A lone aspartate, set between two isoleucines in a loop, was the only acidic residue in an otherwise largely nonpolar site on the target, a STAS domain-containing protein from Streptomyces. The binder was a 64-residue minibinder. All structures and effects on binding described here were computed, and none was measured.

Target sequence: MYLSNYHIADRLVIEVPEIIDIANTGQVAAGLEDLLRAPAANGVVIDLRAPIITVAGLQTLLSCQRTAREHGVTLSVAADRPMVRKAFRLTGVHRTIPVHSSLADALAAA

Starting binder: DDDIWFLLRYRRGRIEVEPLPASRVMPYFSAPETQFAVAADSEEQARALGRRRLAFYRRRYPDL

Predicted complex (target, then binder):
């Protein structure tokens, strides 16, 4: 799956506009993994723009975090929807993957 | 406030939706793909996701 992406300074931003669920999780994971193997950047920010999140989406992000660590690349998430950020907290995923309320905040934290 | 989770379950050609206590979400990280947890603002939002995925489930699990 093609995922829109661009660089801001030394970071790669990857846009994920769709709800990640069983119907697309394999394609989203493959797209993210391809970019994480050679991001041409010191860090990656995944910009989650969907209004909801599934456990399949959280699993995909955790898998991406393992790949990022293997390649020496930092990974963080921007999610502007409070309920999505609450899902990270309630599952503890936020302890493994930093999540921010905006792309600007995620970029500044590096 | 922890009541943001819903369980979606595919069976008999339909998606069933029910509230899921936050304390019971973690096991669904390893559950079969016909049962999954979603965080949503409302049950109606979770049901809308189920409806959008119904054709996928019917094709993948025609006999379930």
């Amino acid at each position: 799956m093609y995922l829109s992406n661009y660089h801001i300074a030394d970071r790669l931003v990857i846009e994920v506009p769709e709800i990640i669920d069983i119907a697309n999780t394999g394609q989203v994971a493959a797209g993210l993994e391809d970019l994480l193997r050679a991001p041409a950047a010191n860090g990656v920010v995944i910009d989650l723009r969907a209004p909801i999140i599934t456990v399949a989406g959280l699993q995909t992000l955790l898998s991406c975090q393992r790949t990022a660590r293997e390649h020496g690349v930092t990974l963080s998430v921007a999610a502007d929807r409070p309920m999505v950020r609450k899902a990270f907290r309630l599952t503890g995923v936020h302890r493994t993957i930093p999540v921010h309320s905006s792309l600007a905040d995620a970029l500044a934290a590096a | 406030d922890d009541d943001i989770w819903f369980l979606l379950r595919y069976r008999r050609g339909r998606i069933e939706v029910e509230p899921l206590p936050a304390s019971r979400v973690m096991p669904y990280f390893s559950a079969p793909e016909t049962q999954f947890a979603v965080a949503a603002d409302s049950e109606e939002q979770a049901r809308a996701l189920g409806r959008r995925r119904l054709a996928f489930y019917r094709r993948r699990y025609p006999d379930l």

The binder's third strand paired with the target backbone at Ile53 and Val55. On one side, the binder's N-terminus and first helix met a helical patch that included target Val55, Met83, Lys86 and Leu90. On the other, its second helix covered the loop carrying that aspartate, Asp21. Each mutant was compared with the best design so far, called the reference.

Binding after Y61F was predicted to be better than that of the starting design. Binder Tyr61, in the C-terminal loop, had made no steady contact, whereas phenylalanine rested against target Ile22, and binder Ala40 also reached target Ile52. Losing the hydroxyl probably made the ring a better neighbor for a nonpolar side chain. This mutant became the reference.

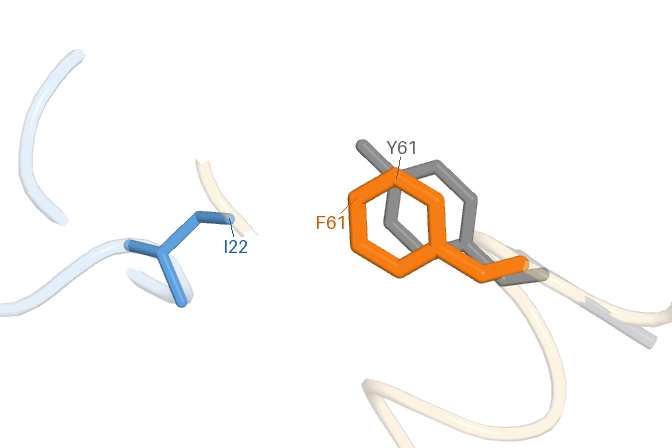
Y61F beside target Ile22, with the old side chain gray, the new one orange and target residues blue. These views use one predicted model apiece and draw its polar contacts as dashes; only those that persist from model to model count as bonds in the text.

The binder was next changed by I4Y, and a large impairment of predicted binding followed. In the N-terminal loop, Ile4 had nestled among target Met83, Lys86, Ala87 and Leu90. Tyrosine kept only Met83 and Lys86, suggesting that its long ring fitted this patch poorly. The reference kept isoleucine.

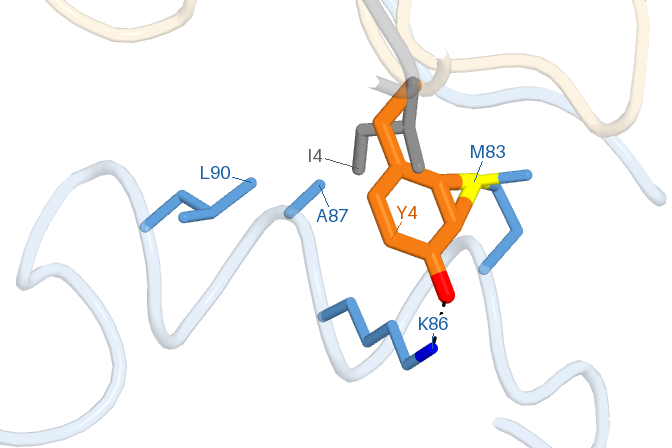
I4Y with target Met83, Lys86, Ala87 and Leu90.

Introducing D2I lowered predicted binding. Asp2, in the same loop, had leaned on target Leu90, while isoleucine merely grazed Lys86. A more hydrophobic side chain did not bring more hydrophobic contact, and it was dropped.

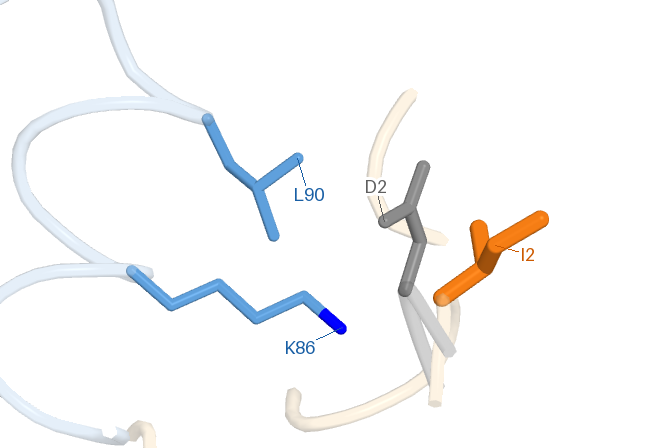
D2I with target Lys86 and Leu90.

The F36E mutant looked like a better binder than the reference in the model. Phe36, on the third strand, had no steady partner in the reference. Glutamate lay against target Asp21, Ile22 and Thr54, hydrogen bonding to Thr54 and the Ile22 backbone. These contacts apparently outweighed having a like charge near Asp21, and F36E was carried forward.

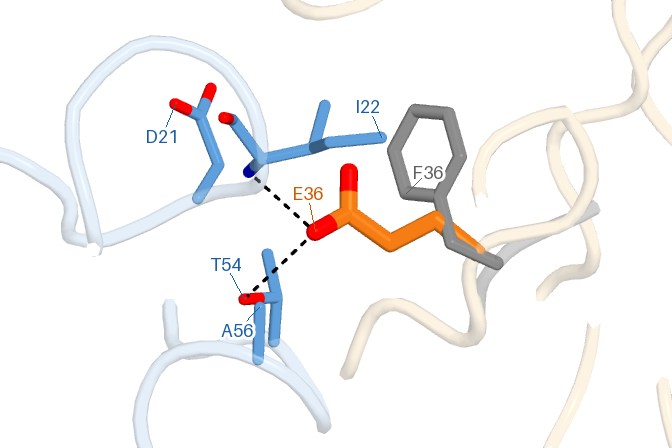
F36E with target Asp21, Ile22, Thr54 and Ala56.

Binding after E36V/L49K was predicted to be far worse than that of the reference. Valine could not supply Glu36's side-chain hydrogen bonds, and lysine replaced a second-helix leucine that had touched target Ile19. The mutant could not be placed reliably on the target, and neither replacement could be blamed alone. Both were discarded.

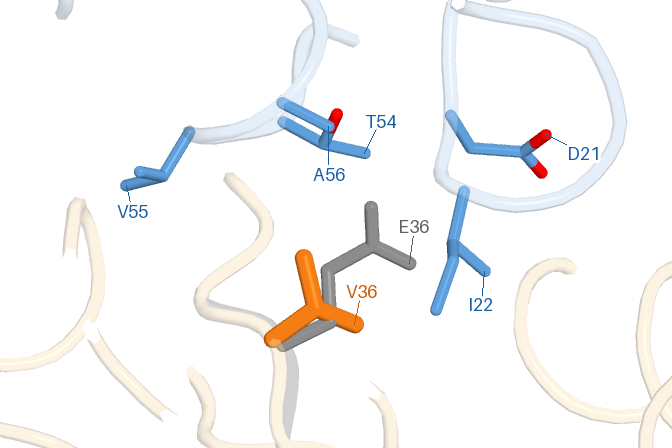
E36V, laid onto the earlier design's pose, with target Asp21, Ile22, Thr54, Val55 and Ala56.

With F29L, the binder suffered a large loss of predicted binding. From the first helix, Phe29 had spanned target Val55, Leu58, Gln59 and Thr91. Leucine kept Val55 and Gln59, including a backbone hydrogen bond to the latter, but lost Leu58 and Thr91, probably for want of the ring's breadth. Phenylalanine stayed.

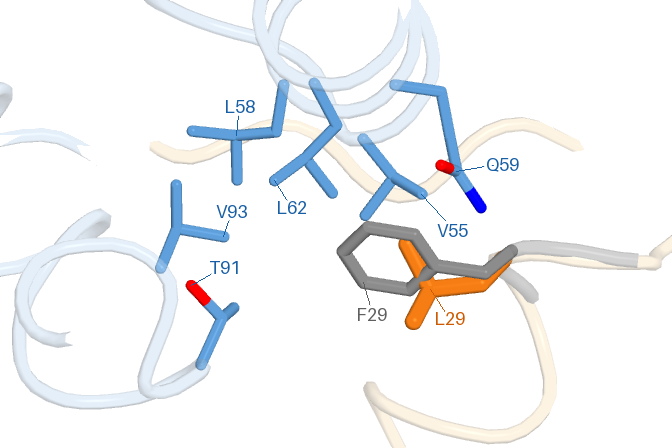
F29L with target Val55, Leu58, Gln59, Leu62, Thr91 and Val93.

Introducing Y28F left predicted binding essentially intact. Tyr28, also in the first helix, had only brushed target Val55, and phenylalanine settled against it more fully. The firmer contact brought no clear benefit, so the reference was unchanged.

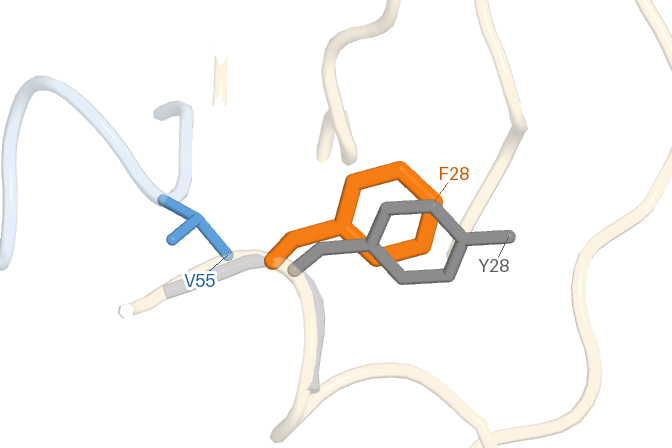
Y28F beside target Val55.

The D2S/I4V mutant looked like a worse binder in the prediction and was set aside. In the N-terminal loop, serine gave up Asp2's contact with target Leu90, and the shorter valine lost Ala87. Binder Asp1 also lost its backbone hydrogen bond to target Lys86, although binder Ala22 picked up Leu90. The loop seemed less well seated, but the replacements' effects could not be separated.

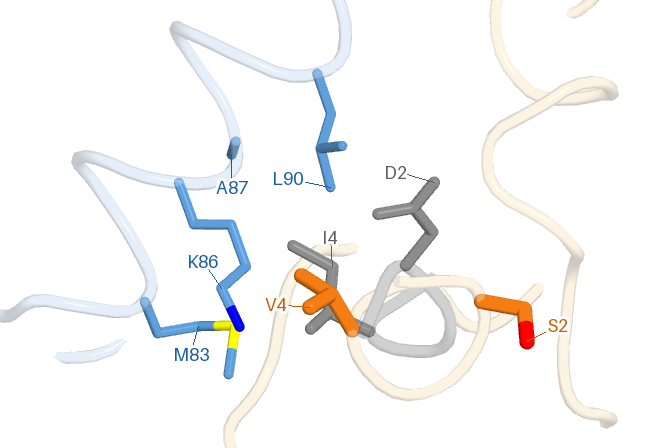
D2S/I4V with target Met83, Lys86, Ala87 and Leu90.

Predicted binding after D41W was far worse than that of the reference. Asp41, in the loop following the third strand, had lightly touched target Met83. With tryptophan the model found no dependable arrangement of the complex. Crowding by the bulky ring was plausible, but no contacts were available to show it. Aspartate was retained.

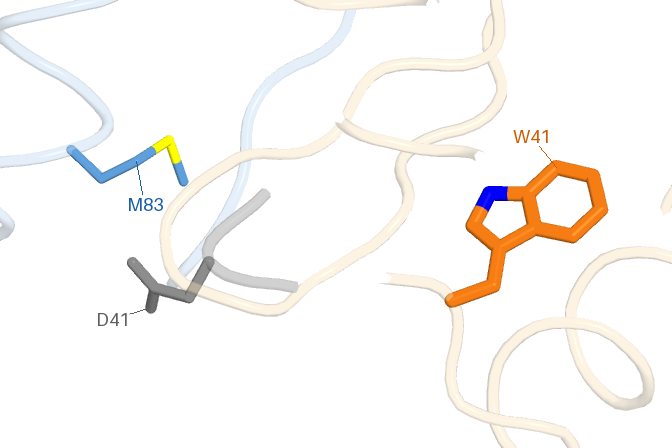
D41W, laid onto the earlier design's pose, beside target Met83.

The binder was then changed by W5L, which impaired predicted binding. Trp5, on the first strand, had covered target Ala87 and Thr91, whereas leucine just skimmed Leu90. Nearby contacts shifted: binder Asp3 gained a salt bridge to target Lys86, but Asp1, Asp2 and Ile4 each lost an interaction. The large ring may have helped position the whole N-terminus, and it was kept.

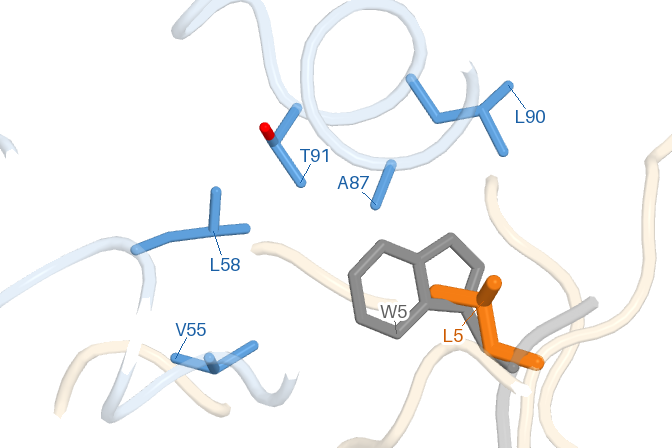
W5L with target Val55, Leu58, Ala87, Leu90 and Thr91.

Introducing Q45E made no real difference to predicted binding. Glutamine and glutamate, similar in shape, both lay against target Ile52 from the second helix. The added charge seemed to be tolerated, but the replacement was not adopted.

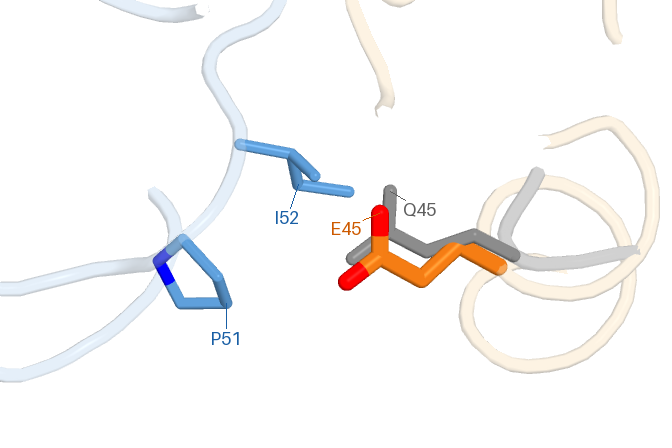
Q45E with target Pro51 and Ile52.

The L49Q/F56W mutant looked like a better binder than the reference in the model. Both positions lay in the second helix. Leu49 had touched target Ile19, while glutamine hydrogen bonded to Asp21 and contacted Ile52. Tryptophan covered target Ile22 and Ala23, as Phe56 had. Binder Arg52 now reached Ile19 and formed a salt bridge with Asp21, although binder Glu36 lost its hydrogen bond to target Thr54. Better pairing of Asp21 was a plausible explanation, but neither replacement was tested alone. Both entered the reference.

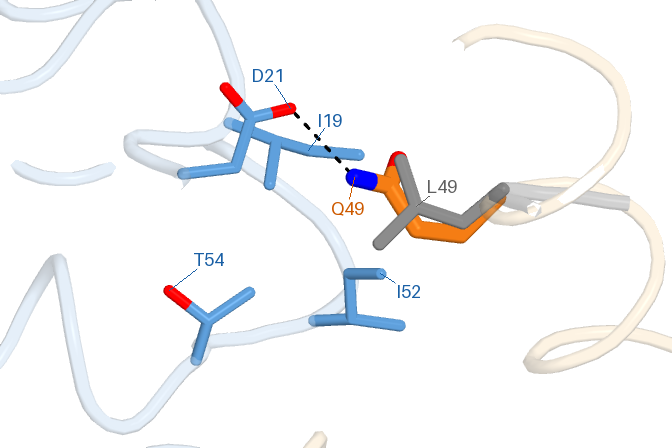
L49Q with target Ile19, Asp21, Ile52 and Thr54.

Binding after A39E was predicted to be far worse than that of the reference. Ala39, on the third strand, had made a backbone-to-backbone hydrogen bond with target Ile53. The glutamate mutant yielded no trustworthy complex, perhaps because a larger side chain had little room there, and was rejected.

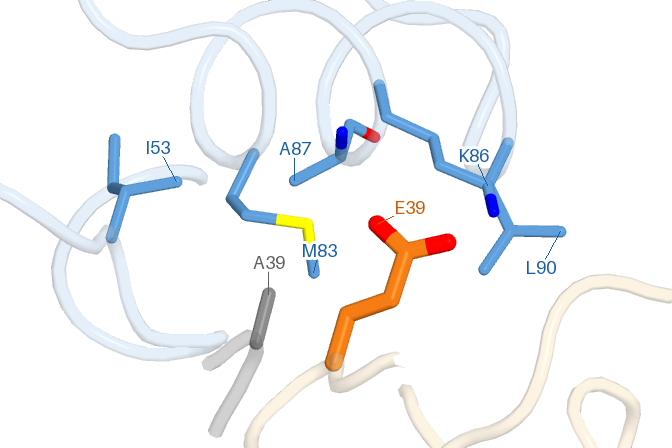
A39E with target Ile53, Met83, Lys86, Ala87 and Leu90.

Changing the same position by A39F greatly impaired predicted binding. Phenylalanine preserved the backbone bond and reached target Met83, Lys86, Ala87 and Leu90. However, binder Ile4 lost Met83 and Lys86, and Asp1 lost its backbone bond to Lys86. The ring appeared to compete for space that the binder already filled, so alanine stayed.

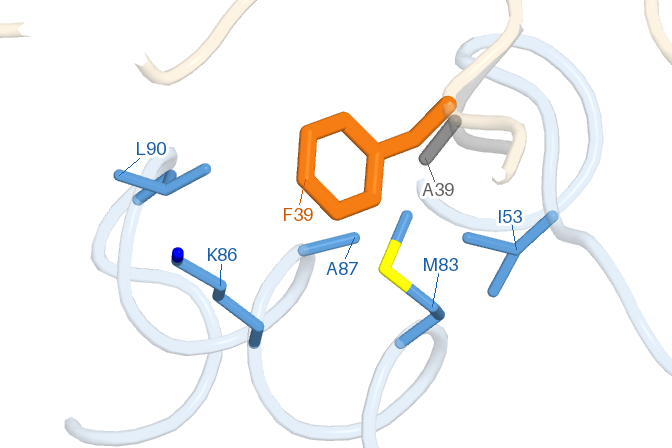
A39F with target Ile53, Met83, Lys86, Ala87 and Leu90.

Introducing F29L again, now in the reference carrying L49Q/F56W, lowered predicted binding, though less sharply than before. Leucine once more held target Val55 and Gln59 but missed Leu58 and Thr91. The improvement on the other side of the interface did not make Phe29 dispensable.

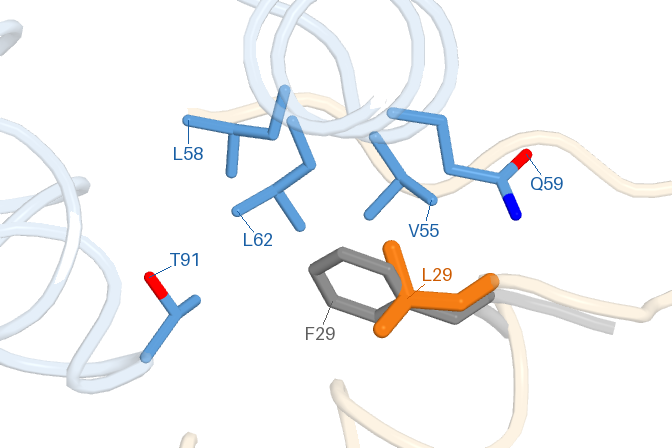
F29L with target Val55, Leu58, Gln59, Leu62 and Thr91.

The E33F/R53S mutant looked like a worse binder in the prediction and was not kept. At loop position 33, phenylalanine touched target Ile22, as glutamate had. In the second helix, serine lost Arg53's salt bridge to target Asp21 and its contact with Ala23. Binder Glu36 also lost touch with Asp21, and Arg52 with target Ile19. Removing the arginine was the likelier cause, though it was not tested separately.

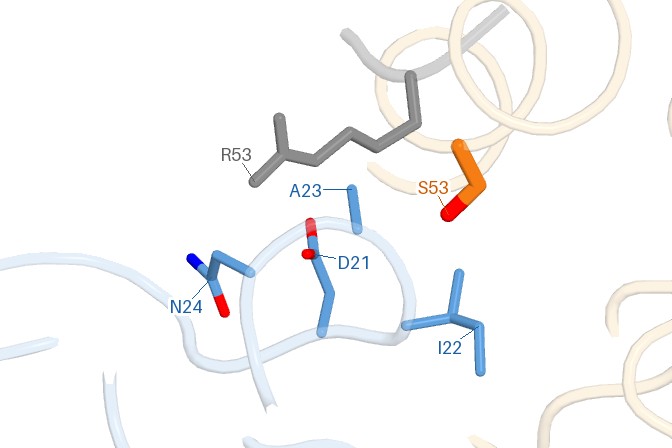
R53S with target Asp21, Ile22, Ala23 and Asn24.

Predicted binding after F29M was worse than that of the reference. Like leucine, methionine retained target Val55 and Gln59 without reaching Leu58 or Thr91. A flexible nonpolar chain apparently could not substitute for the broad ring either, and Phe29 remained.

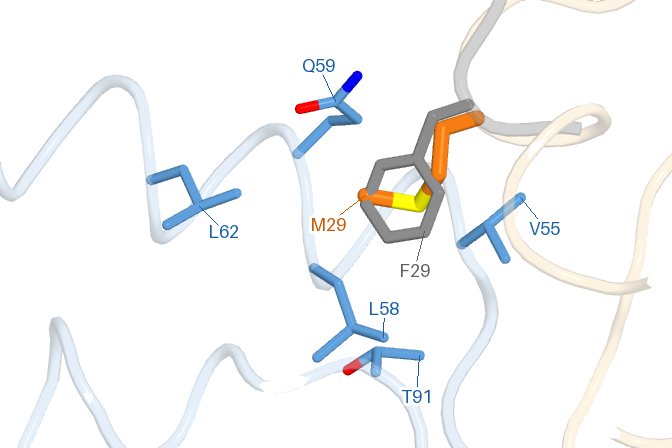
F29M with target Val55, Leu58, Gln59, Leu62 and Thr91.

The binder was changed by E36D, and predicted binding fell. The shorter acid hydrogen bonded to target Thr54 and the backbone of Val55 and Ala56, but gave up Glu36's contacts with Asp21 and Ile22. Binder Arg52 lost target Ile19 and its salt bridge to Asp21. Reaching the Ile22 backbone seemed to matter more than adding hydrogen bonds elsewhere, and glutamate was kept.

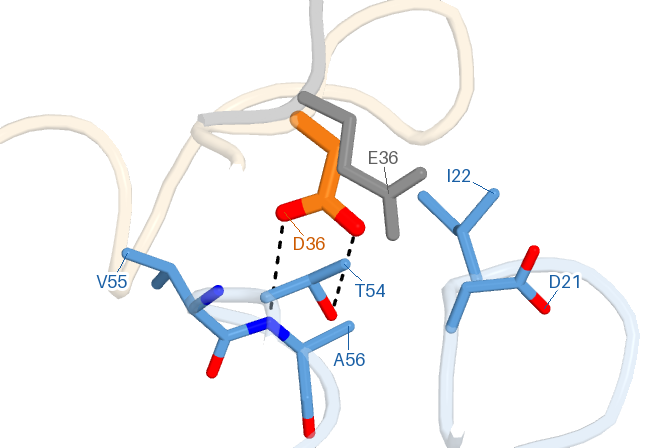
E36D with target Asp21, Ile22, Thr54, Val55 and Ala56.

The best design overall carried F36E/L49Q/F56W/Y61F. It had a confidently modelled interface and was predicted to bind far better than the starting design.

Final binder: DDDIWFLLRYRRGRIEVEPLPASRVMPYFSAPETQEAVAADSEEQARAQGRRRLAWYRRRFPDL

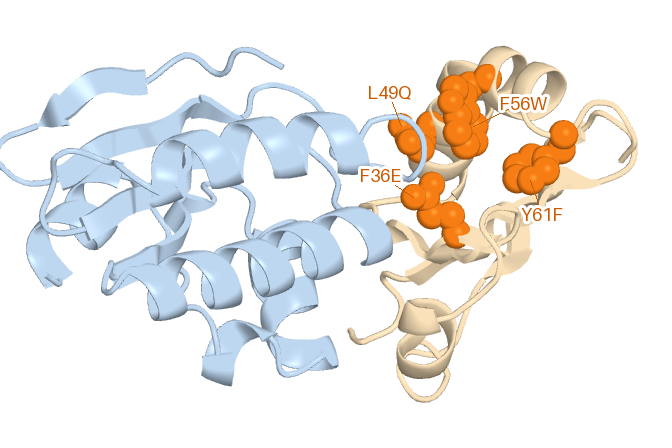
The final complex, with the target pale blue, the binder pale orange and side chains that differ from the start as orange spheres.

Taken together, the predictions favored a strand paired with target Ile53 and Val55, with a small side chain at binder position 39. On the helical patch they favored well-fitted nonpolar groups: binder Phe29 reaching target Leu58 and Thr91, Trp5 over Ala87 and Thr91, and Ile4 among Met83, Lys86, Ala87 and Leu90, with Asp2 beside it. At the target's Asp21 loop they favored a glutamate at binder position 36, long enough to reach the Ile22 backbone, and phenylalanine over tyrosine at 61. The best design also met Asp21 with Gln49, Arg52 and Arg53 and covered Ile22 and Ala23 with Trp56, although their individual contributions were not isolated. Positions 28 and 45 tolerated conservative replacements. The predictions argued against adding bulk at 4, 39 or 41, removing the rings at 5 or 29, and shortening the acid at 36.